The starting design is an 89-residue minibinder containing several β-strands, and its target is the H/ACA RNA-protein complex protein Gar1 from Methanosarcinales, possibly a single domain of it. The design does not settle into any reliable position on the target, so at the outset it has no defined interface. All the structures and binding outcomes described here come from computation, and none has been measured.

Target sequence: MKRLGTVLHVIHNGILIVRCEGRMKGTWLNSVVLSEELIRLGRVVDIFGPVSRPYCSIKPFKGSKPRIHKLKDRMVYIK

Starting binder sequence: MSLRFISRIRDPNIYIFTFFDEKTGRDLNVYVFIDEDGRPTPFPSARFFGGDYERAQKVKLEFRVLSEDRAEIEIVMPDGEVNRVEVEL

Predicted structure:
Amino acid sequence: MKRLGTVLHVIHNGILIVRCEGRMKGTWLNSVVLSEELIRLGRVVDIFGPVSRPYCSIKPFKGSKPRIHKLKDRMVYIK
Amino acid sequence: MSLRFISRIRDPNIYIFTFFDEKTGRDLNVYVFIDEDGRPTPFPSARFFGGDYERAQKVKLEFRVLSEDRAEIEIVMPDGEVNRVEVEL
């Protein structure tokens, strides 16, 4: 498990916006994202922002949608 | 007008303005980077939810600072519809 970053916001349709830690890595794309409790949340579908301060969009899995609105300011992880 | 403003996020290096496209049911994020002086850069970019490049459609964007705490975003949708939205900086 590696730290991906902190959830900034959950968009109206459930996309999570994450402020990532560290430099942008192309290998993040399509990675499975986990909660602090190791629950599978979704996949990275977009990476944007400066290389040194990147942001990610996470598309949640269908089963995760009820809980994602509680994730603001929480750390999320990649496998 | 098909776009409804949903939210604004400001982080040290970026503004993210989220709109909902009522015609397609998708979100549209408009990204405006913040320079080293704390000022928004005038070169916005945008992404529809999911980032599907096979179905990606381009929007035309203009970003105009109106005052120290207000800006206007003009968004021309792929079908030519024009949306002008005033946002907080």

Each variant is built on the best design so far, called the parent, and is compared with it. Changes are always made to the binder.

## Variant 1: position 6

Changing I to F at position 6, in the first strand, is predicted to leave binding about the same. An aromatic ring replaces a branched aliphatic side chain, but neither version docks reliably, so there are no contacts to compare. The starting design remains the parent.

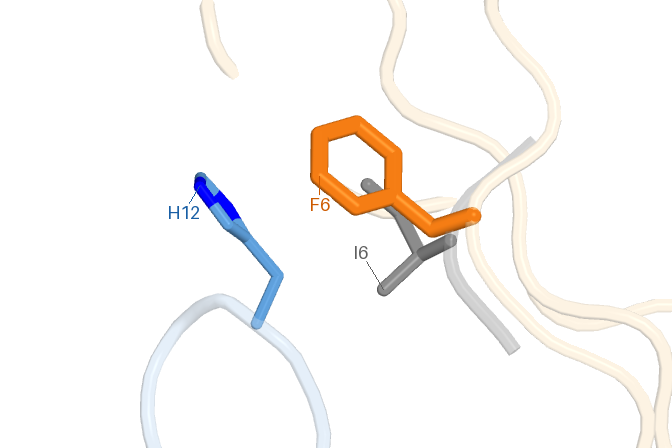
I to F at binder position 6 is shown near target H12, with the old side chain in gray, the new one in orange and target residues in blue. Here and below, any dashes link polar atoms that lie close in one sampled model; a bond that most other predictions lack is treated as absent in the text.

## Variant 2: position 11

D to W at position 11, also in the first strand, is predicted to diminish binding. A small, negatively charged side chain gives way to a bulky aromatic one. Placement is uncertain both before and after, so contacts cannot tell us whether the lost charge or the added bulk matters. The change is dropped.

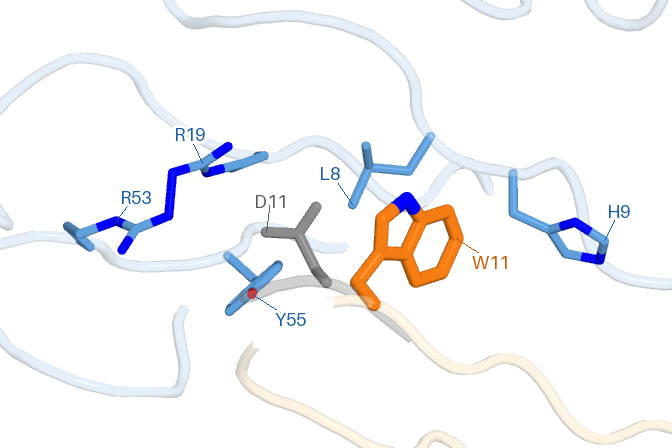
D to W at binder position 11 is shown with target L8, H9, R19, R53 and Y55.

## Variant 3: position 27

This variant changes D to P at position 27, in the third strand, and is predicted to diminish binding. Again there is no dependable pose to read. Proline removes the charge and lacks a backbone NH, which often makes it a poor fit for a strand, and either could contribute. The parent keeps D27.

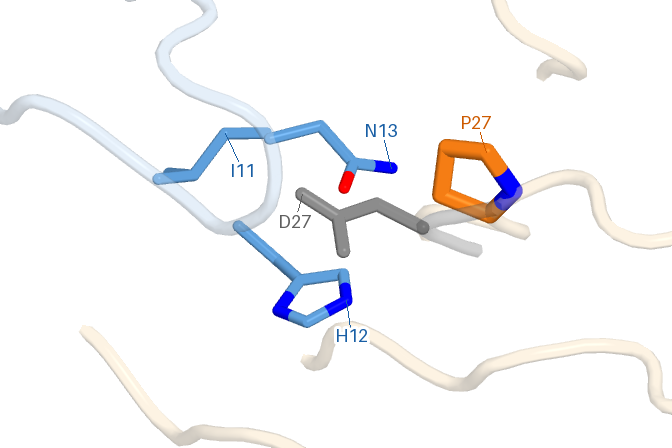
D to P at binder position 27 is shown with target I11, H12 and N13.

## Variant 4: positions 13 and 27

N to D at position 13, in a loop, combined with D to K at position 27 is predicted to diminish binding. One change adds a negative charge and the other turns a negative charge positive. The binder still finds no settled position, and the two effects cannot be separated, although both variants that remove D27 have now fared worse. The pair is discarded.

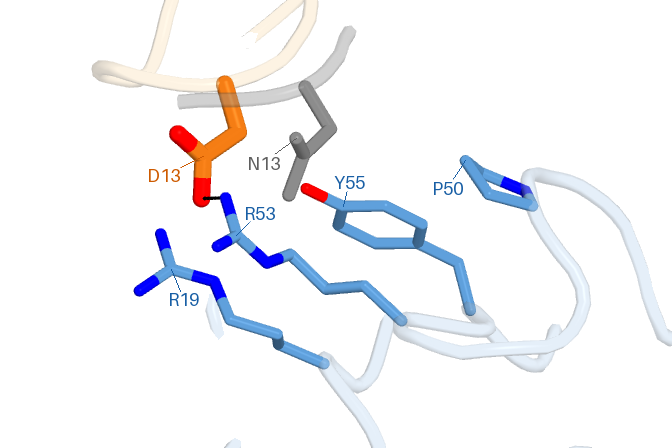
N to D at binder position 13 is shown with target R19, P50, R53 and Y55.

## Variant 5: positions 13 and 56

Pairing N to D at position 13 with A to P at position 56, both in loops, is predicted to boost binding. The binder now takes up a defined position. Its D13 lies against target R53 and forms a salt bridge with it, an interaction the neutral asparagine could not make. Its P56 rests on target V45 and D46, where the proline ring offers a compact nonpolar surface and may also stiffen the loop.

Neither change is tested alone, so the credit belongs to the pair. Both are carried forward in the new parent.

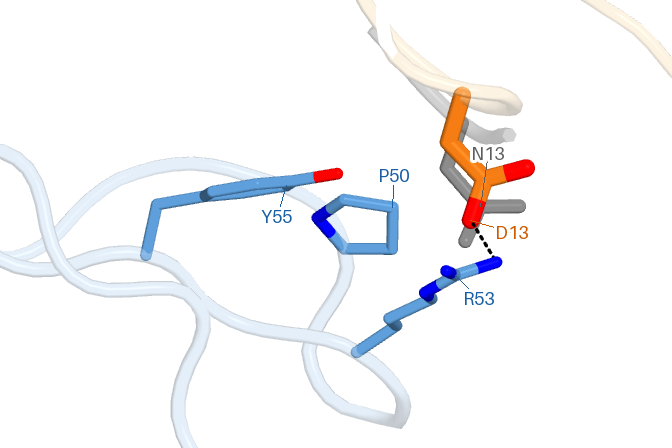
N to D at binder position 13 is shown with target P50, R53 and Y55.

## Variant 6: position 11

D to L at position 11 is predicted to diminish binding sharply. In the parent, binder D11 forms salt bridges with target R19 and R53, hydrogen-bonds to target Y55 and touches target L8. With leucine there, the reliable pose is lost altogether.

Leucine is fairly close to aspartate in size but can neither pair with arginine nor accept a hydrogen bond through its side chain. Together with the tryptophan result, this suggests that the basic, polar patch on the target needs a carboxylate more than extra hydrophobic surface. D11 stays.

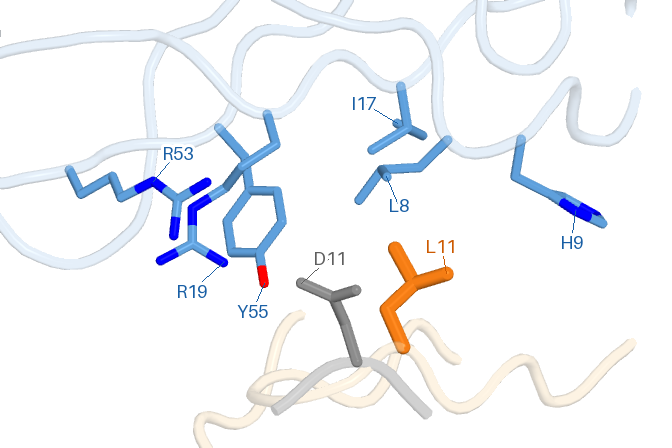
D to L at binder position 11 is shown with target L8, H9, I17, R19, R53 and Y55.

## Variant 7: position 49

F to W at position 49, in a loop, is predicted to boost binding greatly. The phenylalanine sits against target I11 and I15. The tryptophan keeps I15, leaves I11 and reaches target V45 and S57. Its larger ring system probably covers this mostly nonpolar stretch of the target's strands more fully.

The rest of the interface shifts as well. Binder D13 gains a salt bridge with target R19 and a hydrogen bond to target Y55, while binder D11 loses those same interactions. Binder I6 meets target H12, and binder I14 comes away from target F48. This variant becomes the parent.

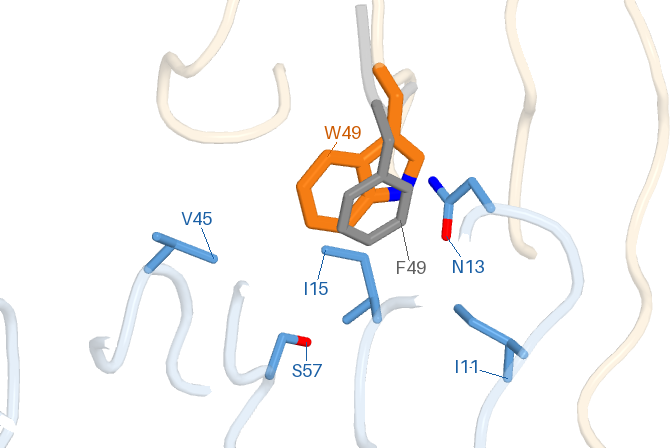
F to W at binder position 49 is shown with target I11, N13, I15, V45 and S57.

## Variant 8: position 9

Shortening I to V at position 9, in the first strand, is predicted to diminish binding by a wide margin. Both side chains lie against target H9. Elsewhere, binder D13 loses its hydrogen bond to target Y55, binder D11 regains its salt bridge with target R19, and binder N29 touches target I11.

These shifts do not readily explain so large an effect. The extra carbon of isoleucine may improve the fit against the histidine or support the binder's own strand. I9 is retained.

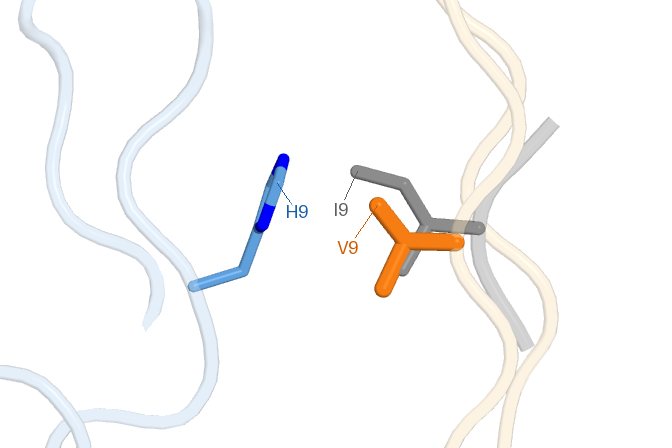
I to V at binder position 9 is shown with target H9.

## Variant 9: position 15

With Y to R at position 15, in the second strand, the variant is predicted to boost binding. Neither residue makes a lasting contact with the target, so the effect appears to be indirect. Binder R47 gains a hydrogen bond to the backbone of target I47, while binder D13 loses its hydrogen bond to target Y55 and binder D27 no longer lies against target N13.

The new backbone bond may help, but the contacts do not show how the arginine would bring it about. R15 is carried into the new parent.

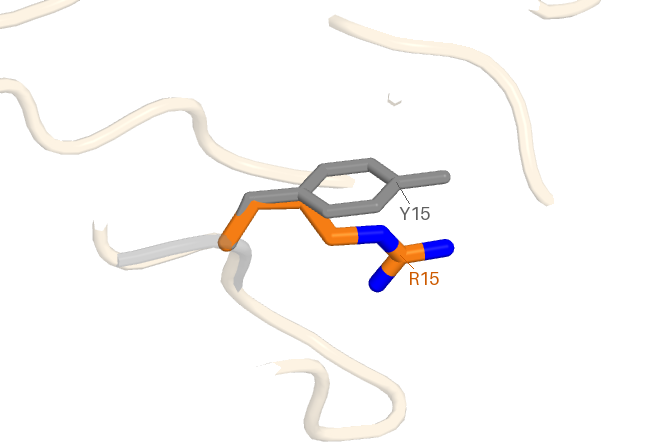
Y to R at binder position 15 is shown, with no target residue close enough to be drawn.

## Variant 10: position 54

E to D at position 54, in a loop, is predicted to make little difference to binding. The glutamate only grazes target V45, whereas the shorter aspartate forms a salt bridge with target K59. An ion pair on an exposed loop competes with water, which may be why this one brings no clear gain. The parent keeps E54.

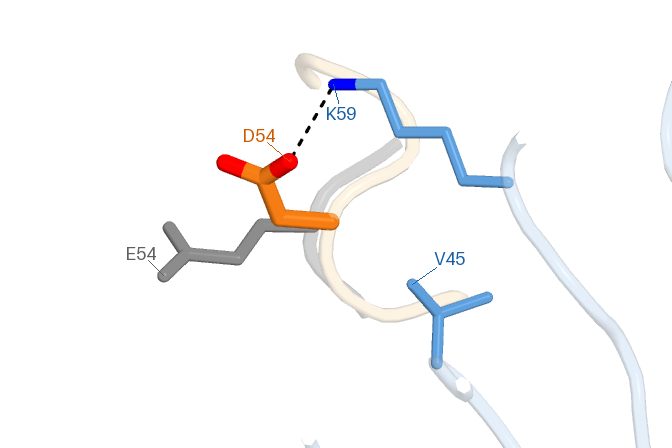
E to D at binder position 54 is shown with target V45 and K59.

## Variant 11: position 14

Swapping I to L at position 14, in the second strand, is predicted to leave binding essentially unchanged. Both isomers rest against target Y55. The tyrosine ring seems to accept a nonpolar partner of this size with either branching pattern. The change is not adopted.

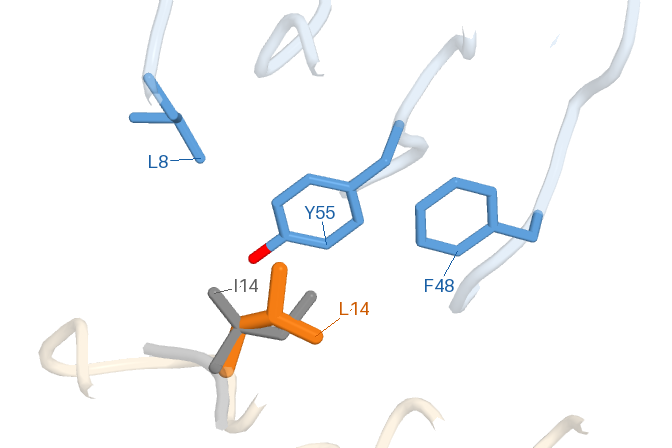
I to L at binder position 14 is shown with target L8, F48 and Y55.

## Variant 12: positions 53 and 82

Y to A at position 53, in a loop, together with V to I at position 82, in the seventh strand, is predicted to hold binding roughly level. Binder Y53 lies against target N13 and K59, and alanine keeps neither contact. Position 82 has no persistent contact with the target in either form.

Meanwhile, binder R55 comes to rest on target V45, and binder I16 leaves target I11. The tyrosine's contacts may be worth little, or the other shifts may offset their loss. Neither change is kept.

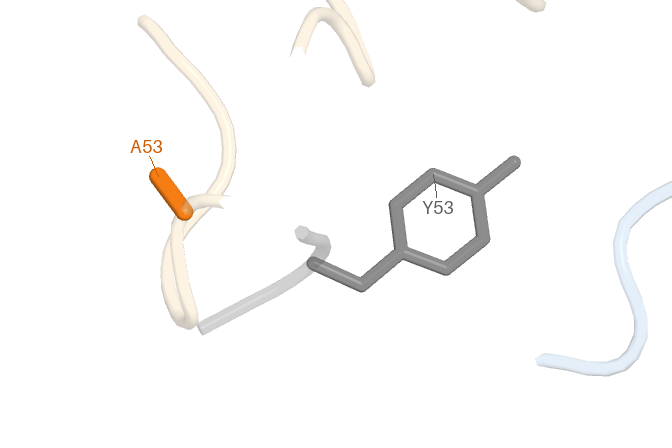
Y to A at binder position 53 is shown with the old binder laid onto the new pose and no target residue near enough to draw.

## Variant 13: position 20

F to R at position 20, in the second strand, is predicted to diminish binding. The phenylalanine has no steady partner on the target, while the arginine hydrogen-bonds to target H12. At the same time, binder D27 loses its hydrogen bond and close fit with that histidine, and binder D11 no longer lies against target H9.

Binder D13 gains a backbone hydrogen bond with target R53, and binder R55 reaches target V45, but these do not appear to compensate. The arginine plausibly displaces a better partner for H12, so a new hydrogen bond has to be weighed against what it disturbs. F20 stays.

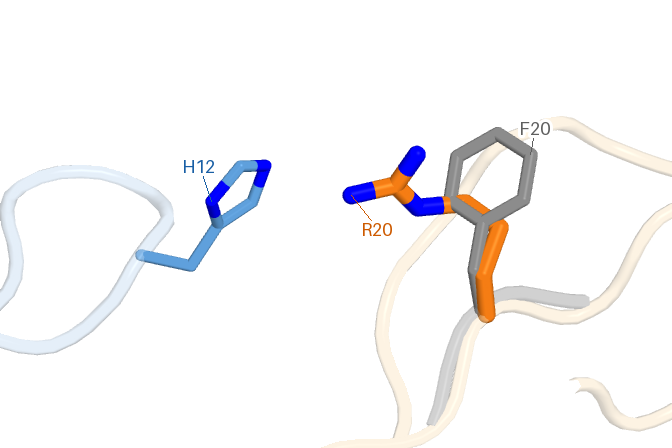
F to R at binder position 20 is shown with target H12.

## Variant 14: positions 18 and 54

T to I at position 18, in the second strand, combined with E to D at position 54 is predicted to diminish binding. Binder T18 sits against target H12, but the isoleucine contacts target I11 instead. Binder D54 again pairs with target K59. Binder I6 and D27 both lose their close fit with target H12, and binder I16 loses target I11.

Since the change at position 54 is roughly neutral alone, position 18 is the likelier cause. Both changes are set aside.

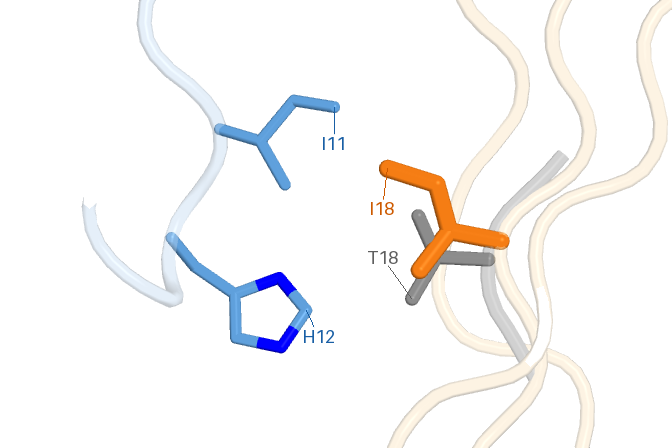
T to I at binder position 18 is shown with target I11 and H12.

## Variant 15: position 18

On its own, T to I at position 18 is predicted to diminish binding. The side chain once more trades target H12 for target I11, and binder I16 again loses I11. Binder D11 shifts from lying against target H9 to lying against target L8. Binder D27 gains a hydrogen bond to target N13 but loses the one to its backbone.

This change is therefore enough to account for the previous result. The larger isoleucine seems to take over a contact that binder I16 already supplies, while giving up the histidine that the smaller, polar threonine suits. The parent keeps T18.

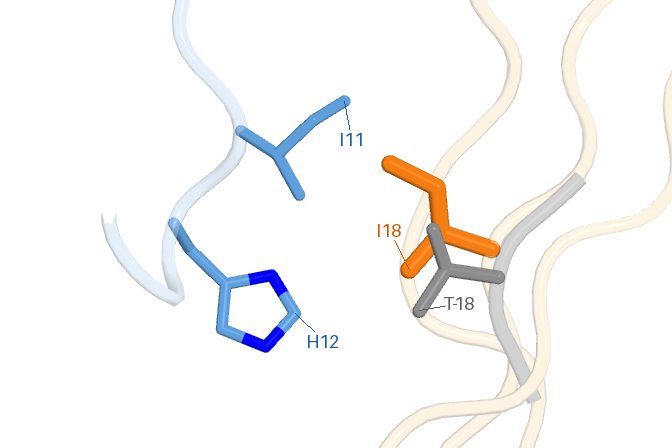
T to I at binder position 18 is shown with target I11 and H12.

## Variant 16: position 53

Y to A at position 53, made alone, is predicted to leave binding about where it is. The contacts with target N13 and K59 disappear, and binder R55 again settles on target V45. The tyrosine thus looks dispensable despite touching the target, perhaps because the nearby arginine makes up for it. With no clear gain, the parent is unchanged.

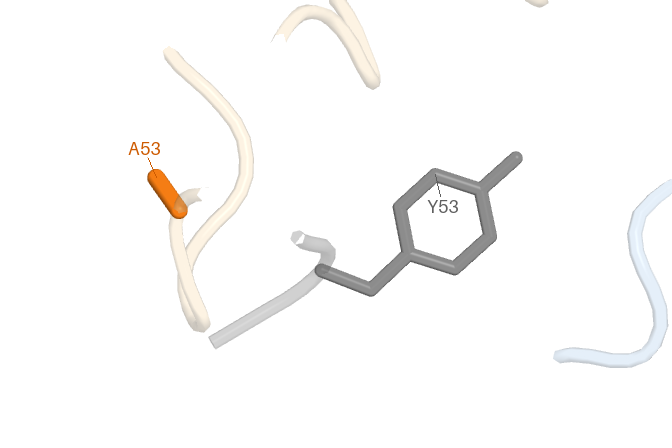
Y to A at binder position 53 is shown with the old binder overlaid on the new pose and no target residue close enough to appear.

## The resulting design

The best design is variant 9, which carries N to D at position 13, Y to R at position 15, F to W at position 49 and A to P at position 56. It is predicted to bind far better than the starting design, and its interface is modelled with confidence.

Final binder sequence: MSLRFISRIRDPDIRIFTFFDEKTGRDLNVYVFIDEDGRPTPFPSARFWGGDYERPQKVKLEFRVLSEDRAEIEIVMPDGEVNRVEVEL

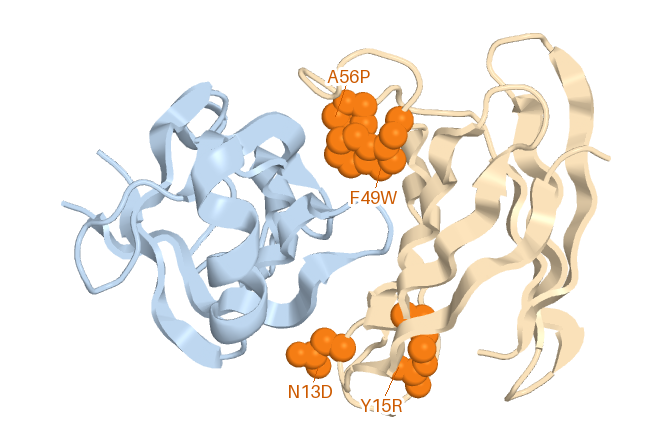
The whole final complex is shown with the target in pale blue, the binder in pale orange and the side chains that differ from the start as orange spheres.

## What this target wants

The predictions favor a large aromatic side chain at binder position 49, where tryptophan covers target I15, V45 and S57. They also favor aspartates at binder positions 11 and 13. In the final design, D13 pairs with target R19 and R53, and D11 hydrogen-bonds to target H9. D13 arrives together with binder P56, which rests on target V45 and D46, so the two are best kept as a pair.

Around the target's histidines, the predictions favor keeping binder I9 against H9, and binder T18 and D27 against H12. D27 also hydrogen-bonds to the backbone of target N13. Arginine is favored over tyrosine at binder position 15, though it has no steady target contact.

Other contacts fill out the modelled interface but are not tested directly. Binder I16 meets target I11 and I17, binder Y31 and F33 lie against target F48, and binder R47 pairs with target D46 and bonds to the backbone of target I47. Binder positions 14, 53 and 54 tolerate the changes tried there.

The changes the predictions disfavor are a hydrophobic residue at binder position 11, valine at 9, isoleucine at 18, arginine at 20 and proline at 27. Lysine at 27 is also suspect, although it is tried only alongside another change.